Scientist: The target is ScpB, a subunit of the bacterial SMC-Scp complex: MEVSIKDSTSRKRIIEAILFASPSPVSIERLKKISDMRKKEVETCLEKLSKEYEERAFTIIKVNNKFQLVTKPEYEKFVERVRGKRVIKLSPQALETLAIILKEGPITRAKIEELRGVDSSHTLSVLLEWRLIRVKGKDRMAYLYEVTPYFYEYFKIEKS

The starting minibinder is: MEYSPHYLYMVLYNMAEEGILDPDDEAEKALVRKLAEAYSGRVVRLSDDDIDALIRILRRFRR

Folding the sequences together gives this model.
Amino acid sequence: MEVSIKDSTSRKRIIEAILFASPSPVSIERLKKISDMRKKEVETCLEKLSKEYEERAFTIIKVNNKFQLVTKPEYEKFVERVRGKRVIKLSPQALETLAIILKEGPITRAKIEELRGVDSSHTLSVLLEWRLIRVKGKDRMAYLYEVTPYFYEYFKIEKS
Amino acid sequence: MEYSPHYLYMVLYNMAEEGILDPDDEAEKALVRKLAEAYSGRVVRLSDDDIDALIRILRRFRR
Repeated sequence: MEVSIKDSTSRKRIIEAILFASPSPVSIERLKKISDMRKKEVETCLEKLSKEYEERAFTIIKVNNKFQLVTKPEYEKFVERVRGKRVIKLSPQALETLAIILKEGPITRAKIEELRGVDSSHTLSVLLEWRLIRVKGKDRMAYLYEVTPYFYEYFKIEKS
Repeated sequence: MEYSPHYLYMVLYNMAEEGILDPDDEAEKALVRKLAEAYSGRVVRLSDDDIDALIRILRRFRR
């Protein structure tokens, strides 16, 4: 007894769409109810999808008898960059200030402004907010800025 | 305009691929190669010359 290829493909894509749209793991009973399929059909779809995903960056996992579409573990460090905290976005001016601090730090704001030729109060504030730089200490009455350990982890950079 | 670090790596790599960077500037070429490695997930070491090249490139975006 054969099910049409189109019907079988449609069932698989229905299960895929449900998993993709679901914010949390989905039980077999929930999949059956939403898709109007029998348990065996749902299980077959899940197996076929898992096989198709062998070449993809994501797969289906089973947790506590529920199923969820997730990224594969070998991509975890990239996924953490996206999902963990807000993605750091810096203007070219903030990146320039950061590069100067990387090269010349610990360094004062006055010296940064001398090297940049422009006010650096805003760029410093942004870099502090993202915790890419920190106050190392004072040179007399002026704060000294340096890059943080987080900077090196985030950018994958070591200074020679 | 704002850049994520990964977007910056992609922009600089594409500029090098398109021949927009100075082909005679050894420091810019070295920097682009290192940033491509960092984009792939490897930790890279930047020299003072690399950082100076980065600053020069970033100033081209300043307007």

Colleague: Nothing here is measured in a lab; every structure and outcome is a computed prediction.

Scientist: Does changing the binder's arginine 59 to aspartate gain or lose affinity?

Colleague: It loses predicted affinity. Arg59, in the third helix, forms a salt bridge with target Glu96 and hydrogen-bonds to the target's Leu115 backbone. The variant cannot be placed reliably, plausibly because aspartate puts a negative charge beside Glu96.

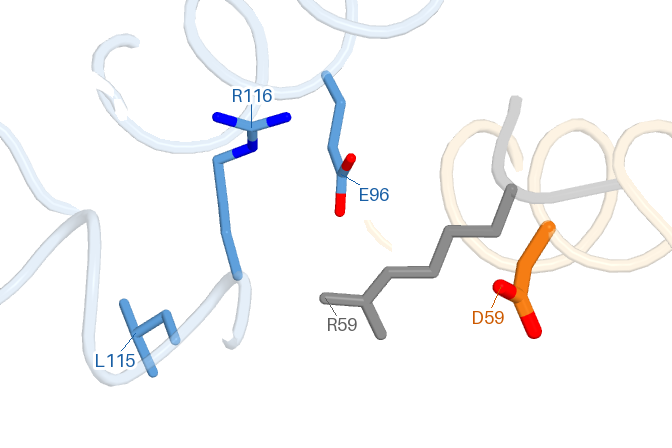
Arginine 59 to aspartate near target Glu96, Leu115 and Arg116, with the old side chain gray, the new orange and target residues blue. Dashes in these pictures mark polar contacts in a single prediction; a bond that most other predictions lack is treated as absent in the text.

Scientist: Imagine changing only leucine 46 to asparagine. How does affinity compare?

Colleague: Predicted affinity is lower, and the binding position becomes uncertain. Leu46, on the binder's strand, rests against target Ile157 and makes backbone hydrogen bonds with Glu158 and Ser160. Polar asparagine probably suits that hydrophobic neighbor poorly.

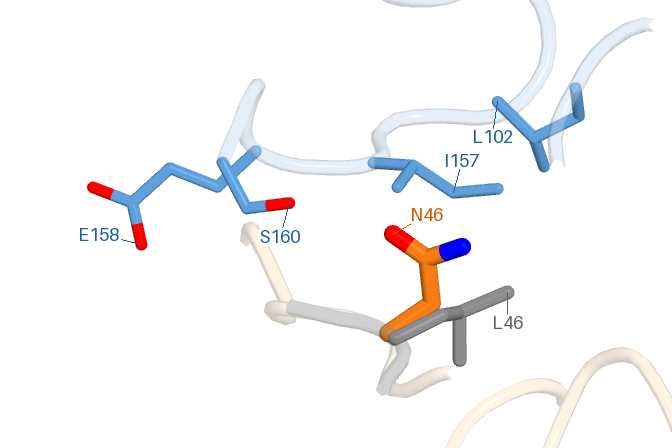
Leucine 46 to asparagine near target Leu102, Ile157, Glu158 and Ser160.

Scientist: Is tyrosine 9 to phenylalanine, with leucine 46 to methionine, neutral?

Colleague: Yes, about neutral in the predictions, so the parent sequence, the best so far, stays. Phe9, in the first helix, loses tyrosine's hydrogen bond to the target's Phe155 backbone. Met46 preserves the strand pairing and touches target Ile157, suggesting that another hydrophobic residue can serve.

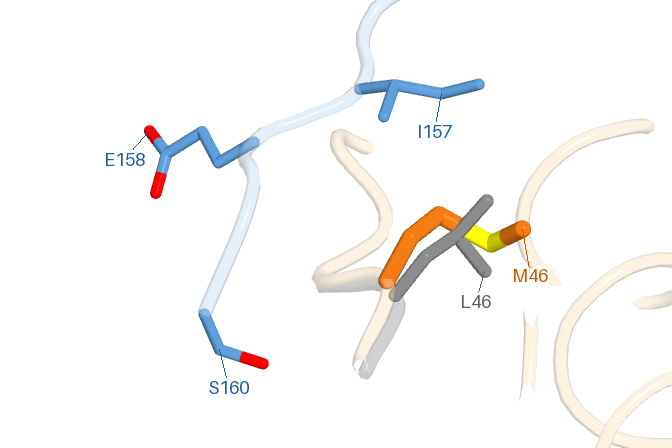
Leucine 46 to methionine near target Ile157, Glu158 and Ser160.

Scientist: Were the binder to carry phenylalanine 61 to tyrosine, how would it fare?

Colleague: Far better, by prediction, and this becomes the parent sequence. Both rings lie against target Pro92 from the third helix. The binder shifts, bringing its Tyr7 and Leu8 onto target Phe155 and its Val11 onto Leu95, while its Tyr3 loses a backbone bond to Leu90. The hydroxyl's role is unclear.

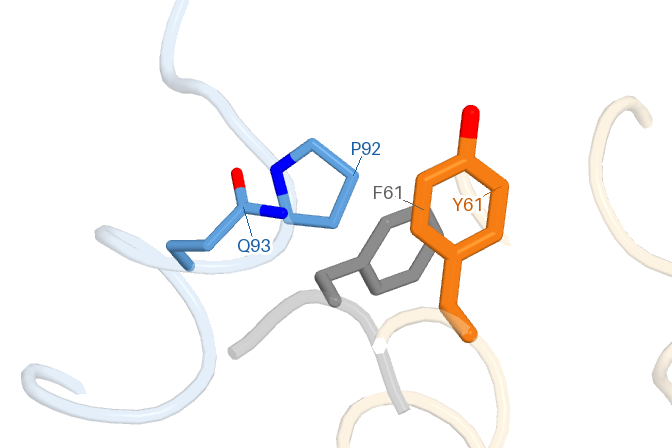
Phenylalanine 61 to tyrosine near target Pro92 and Gln93.

Scientist: Does tyrosine 9 to proline bind less well than the parent sequence?

Colleague: Yes, it is predicted to. Neither residue touches the target consistently in this arrangement, so I suspect proline disturbs the first helix.

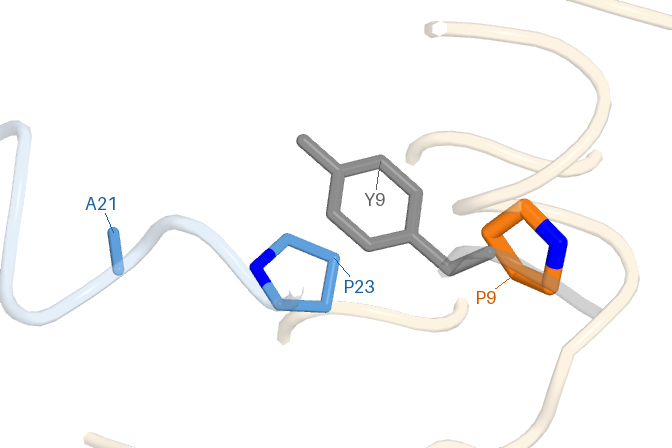
Tyrosine 9 to proline near target Ala21 and Pro23.

Scientist: Tell me whether tyrosine 61 to glutamate gains or loses affinity.

Colleague: It loses a great deal of predicted affinity. Glu61 still reaches target Pro92, but the binder moves, and its Tyr7 and Val11 leave target Phe155 and Leu95. An aromatic ring probably covers proline better than a charged chain does.

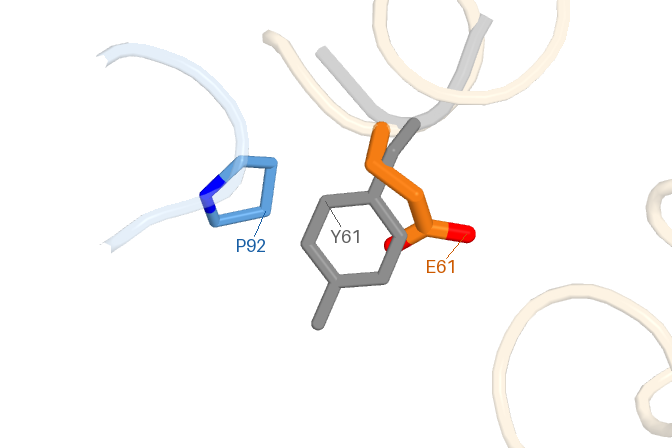
Tyrosine 61 to glutamate near target Pro92.

Scientist: How does a design with aspartate 52 to tyrosine and isoleucine 55 to methionine compare?

Colleague: Its predicted affinity is far lower, with no dependable binding position. In the parent's third helix, Asp52 pairs with target Lys103, and Ile55 fits against target Ala99 and Ile100. Losing the charge pair or altering that fit could be responsible.

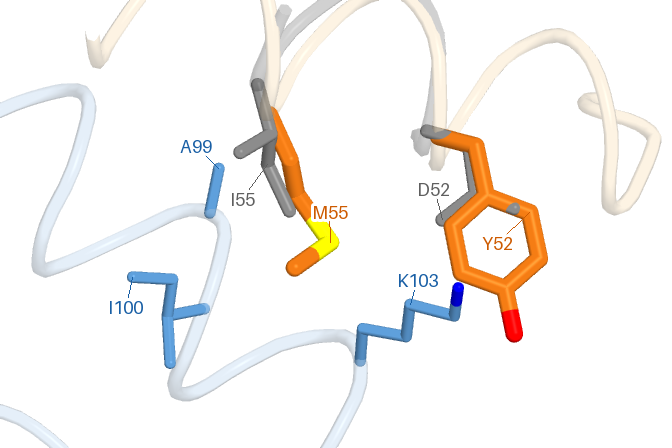
Aspartate 52 to tyrosine and isoleucine 55 to methionine near target Ala99, Ile100 and Lys103.

Scientist: Is glutamate 2 to aspartate a neutral substitution?

Colleague: No, it is predicted to help, and it joins the parent sequence. Glu2, in the N-terminal loop, only grazes target Arg83, whereas Asp2 forms salt bridges with Arg83 and Lys85. The shorter acid may suit a shifted arrangement, in which binder Pro5 meets target Pro73 and Glu76.

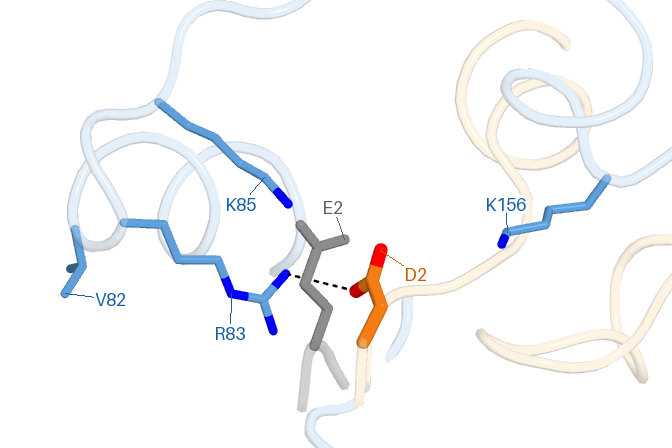
Glutamate 2 to aspartate near target Arg83 and Lys85.

Scientist: How would leucine 8 to isoleucine fare?

Colleague: Far worse, the predictions say. Leu8, in the first helix, touches target Phe155. Ile8 also reaches Ile88, Leu90 and Tyr154, but the binder moves and its Asp2 loses both salt bridges. Extra local contacts may come at the expense of the overall fit.

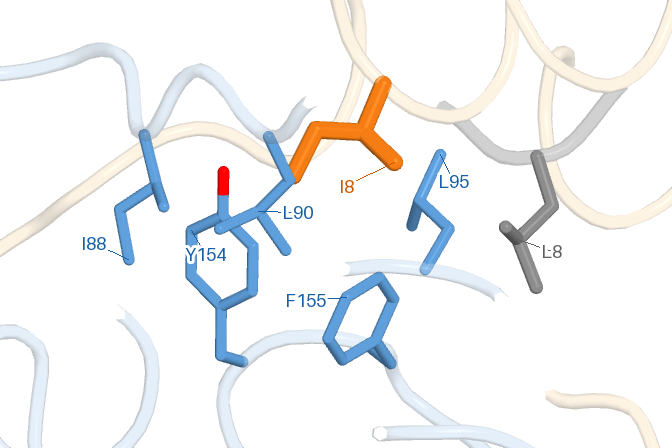
Leucine 8 to isoleucine near target Ile88, Leu90, Tyr154 and Phe155.

Scientist: Does valine 43 to histidine, with arginine 62 to asparagine, bind less well?

Colleague: No, it is predicted to bind better, and both enter the parent sequence. His43, just before the strand, keeps valine's contacts with target Lys156, Ile157 and Glu158 and adds a hydrogen bond to Glu153. Arg62 pairs with target Glu96 but sits near the like-charged Arg116. Asn62 instead hydrogen-bonds to target Gln93, Glu96 and the Pro92 backbone. Either substitution, or both, could explain the gain.

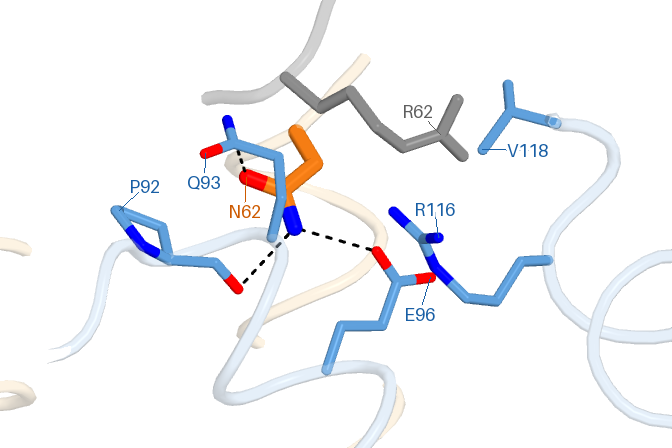
Arginine 62 to asparagine near target Pro92, Gln93, Glu96 and Arg116.

Scientist: Does valine 44 to tryptophan gain or lose affinity?

Colleague: The modelled affinity falls. Trp44 keeps valine's backbone pairing with target Lys156 and Glu158 and adds contacts, including Ile157. Its bulk may displace the binder, whose Met1 and Tyr3 leave target Pro23.

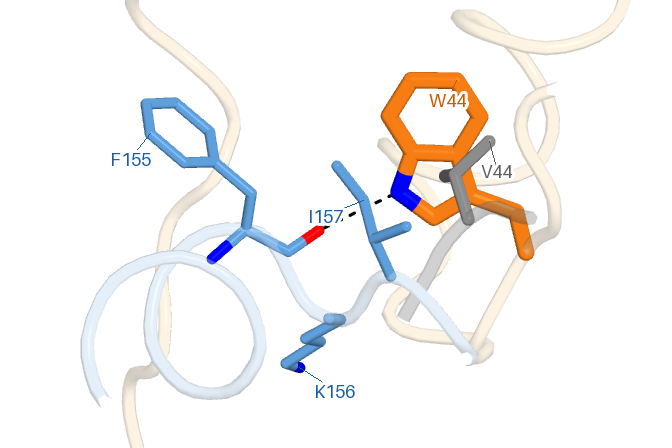
Valine 44 to tryptophan near target Phe155, Lys156 and Ile157.

Scientist: Imagine isoleucine 55 to methionine alone. How does that compare?

Colleague: Expected affinity is far lower, and the placement is again unreliable, so this substitution is costly even with Asp52 intact. Ile55 nestles against target Ala99, Ile100 and Lys103, where its compact, branched shape seems to matter.

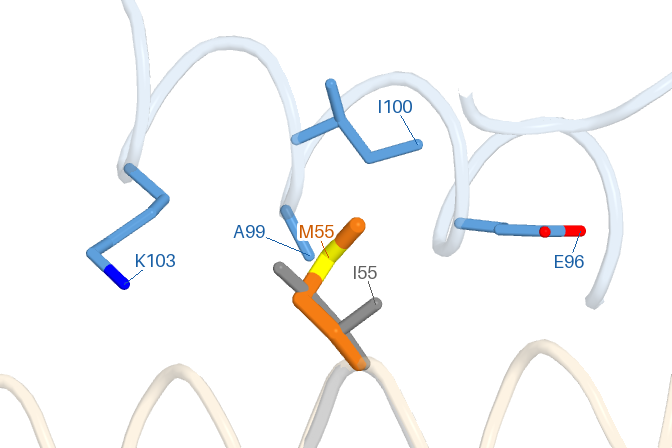
Isoleucine 55 to methionine near target Ala99, Ile100 and Lys103.

Scientist: Is histidine 43 to arginine neutral?

Colleague: No, it is predicted to be detrimental. Arg43 gains a salt bridge with target Glu153 and a hydrogen bond to the Tyr152 backbone, but loses histidine's contact with Ile157. That packing may be worth more than the charge pair.

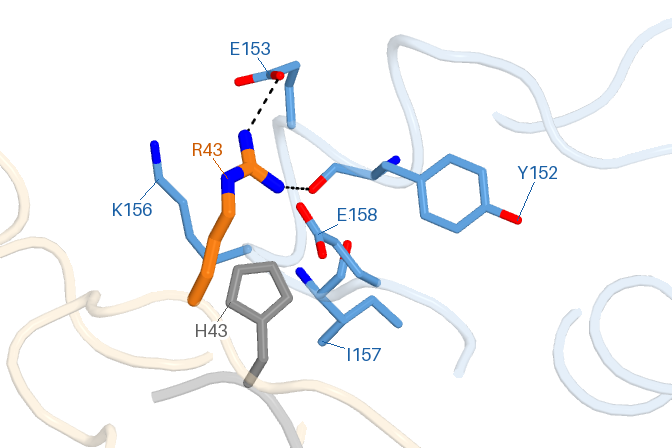
Histidine 43 to arginine near target Tyr152, Glu153 and Ile157.

Scientist: Were the binder to carry asparagine 62 to phenylalanine, how would it fare?

Colleague: Likely worse than the parent sequence, by prediction. Phe62 touches target Pro92, but the binder shifts and asparagine's hydrogen bonds to Pro92, Gln93 and Glu96 disappear. This end of the third helix seems to need a polar partner.

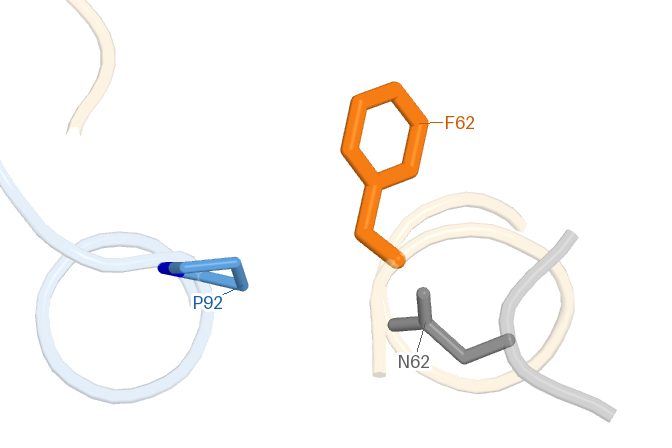
Asparagine 62 to phenylalanine near target Pro92.

Scientist: Does histidine 43 to lysine, with serine 47 to leucine, bind less well?

Colleague: Yes, its predicted binding is much weaker. Lys43 lacks histidine's contacts with target Glu153 and Ile157. Leu47, just past the strand, loses serine's hydrogen bond with target Ser160. The binder also moves, and the two effects cannot be separated.

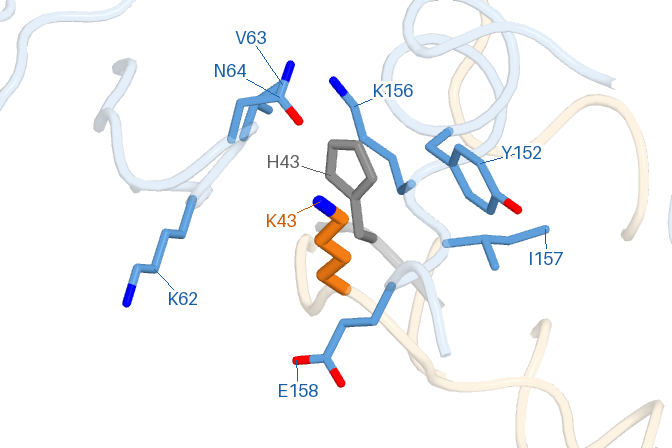
Histidine 43 to lysine near target Lys156, Ile157 and Glu158.

Scientist: Tell me whether histidine 43 to aspartate, with asparagine 62 to serine, gains or loses affinity.

Colleague: It loses heavily in the predictions, with no trustworthy placement. Asp43 might repel target Glu153 and Glu158, and Ser62 may be too short for asparagine's hydrogen bonds. Neither is singled out.

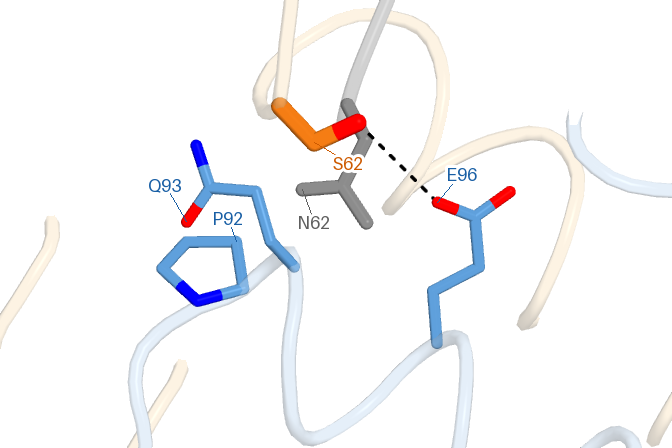
Asparagine 62 to serine near target Pro92, Gln93 and Glu96.

Scientist: How does a design differing only by serine 40 to histidine compare?

Colleague: Its computed affinity is far lower. Ser40, in a loop, just brushes target Pro25 and Gln68, while His40 makes no lasting contact, and binder Tyr3 leaves target Pro23. These small changes don't explain so large a drop.

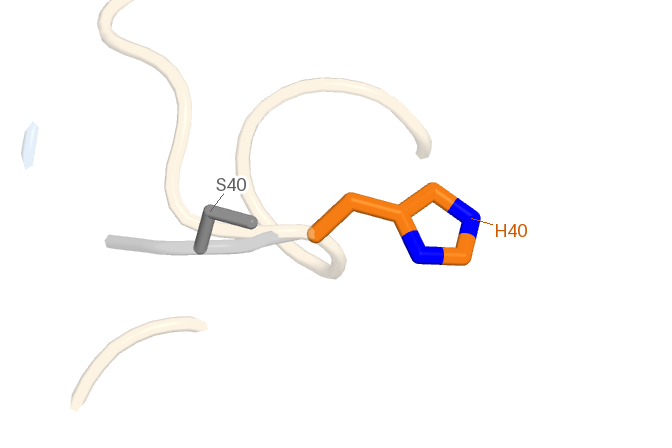
Serine 40 to histidine, with no target residue close enough to draw.

Scientist: Is valine 44 to isoleucine neutral?

Colleague: No, it is predicted to be very detrimental. Ile44 keeps the strand pairing and touches target Ile157. As with tryptophan, though, the binder shifts, its Met1 and Tyr3 leaving target Pro23 and its His6 leaving Phe155. Even slightly more bulk seems poorly accommodated.

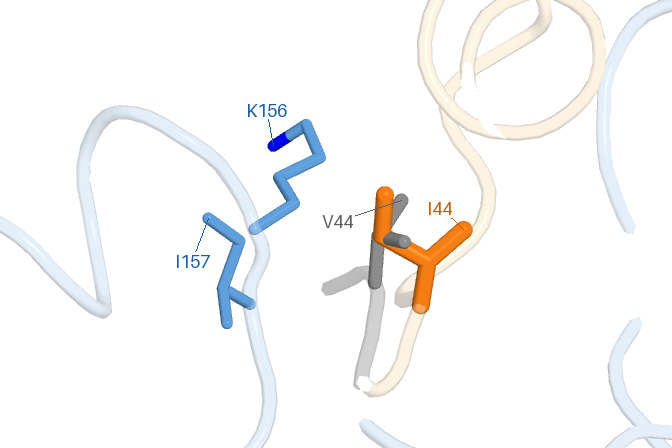
Valine 44 to isoleucine near target Lys156 and Ile157.

Scientist: How would proline 5 to aspartate fare?

Colleague: Worse, by prediction. Pro5 rests against target Pro73 and Glu76, while Asp5 only skims Lys156, and binder His6 loses its hydrogen bonds to the target backbone. Proline may steady this loop, and an acid is probably unwelcome beside Glu76.

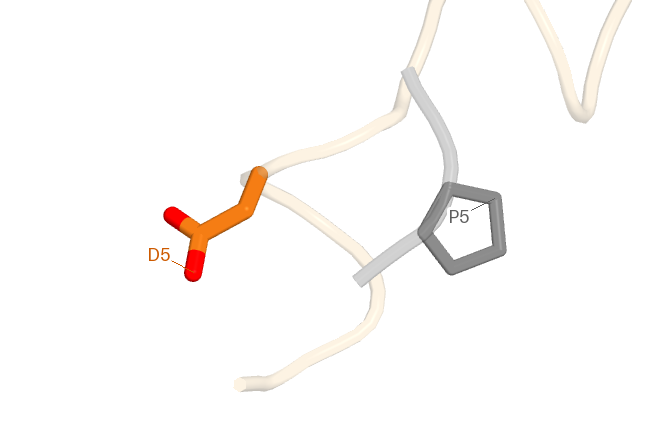
Proline 5 to aspartate, with no target residue close enough to draw.

Scientist: Which design is best overall?

Colleague: The one carrying Asp2, His43, Tyr61 and Asn62, which has a confidently modelled interface and far better predicted binding than the start: MDYSPHYLYMVLYNMAEEGILDPDDEAEKALVRKLAEAYSGRHVRLSDDDIDALIRILRRYNR

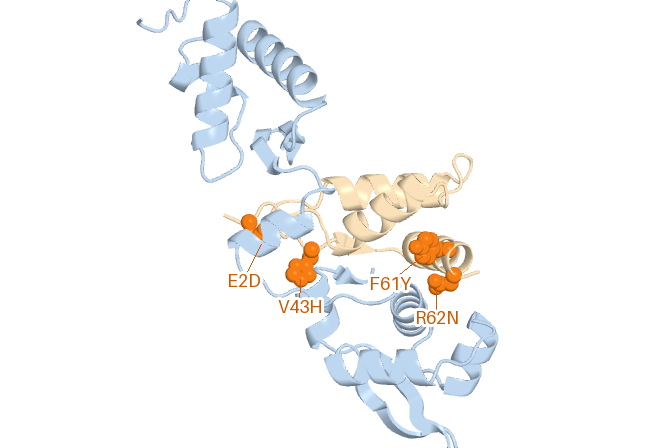
The final complex, with the target pale blue, the binder pale orange and side chains differing from the start as orange spheres.

Scientist: What does this target want from a binder?

Colleague: The predictions favor a strand paired with the target's backbone from Lys156 to Ser160, with histidine at binder position 43, valine at 44 and a hydrophobic residue at 46. In the third helix, they favor Ile55 against target Ala99 and Ile100, Tyr61 on Pro92 and Asn62 bonding to Gln93 and Glu96, with Asp52 facing Lys103 and Arg59 reaching the Leu115 backbone. Near the binder's N-terminus, they favor Pro5, Leu8 and Asp2, although Asp2's salt bridges do not persist in the final model.

They disfavor acids at binder positions 5, 59 and 61, proline at 9, larger residues at 40 and 44, arginine at 43, asparagine at 46, methionine at 55 and phenylalanine at 62. Also avoid chasing local contacts that dislodge the binder's N-terminal segment.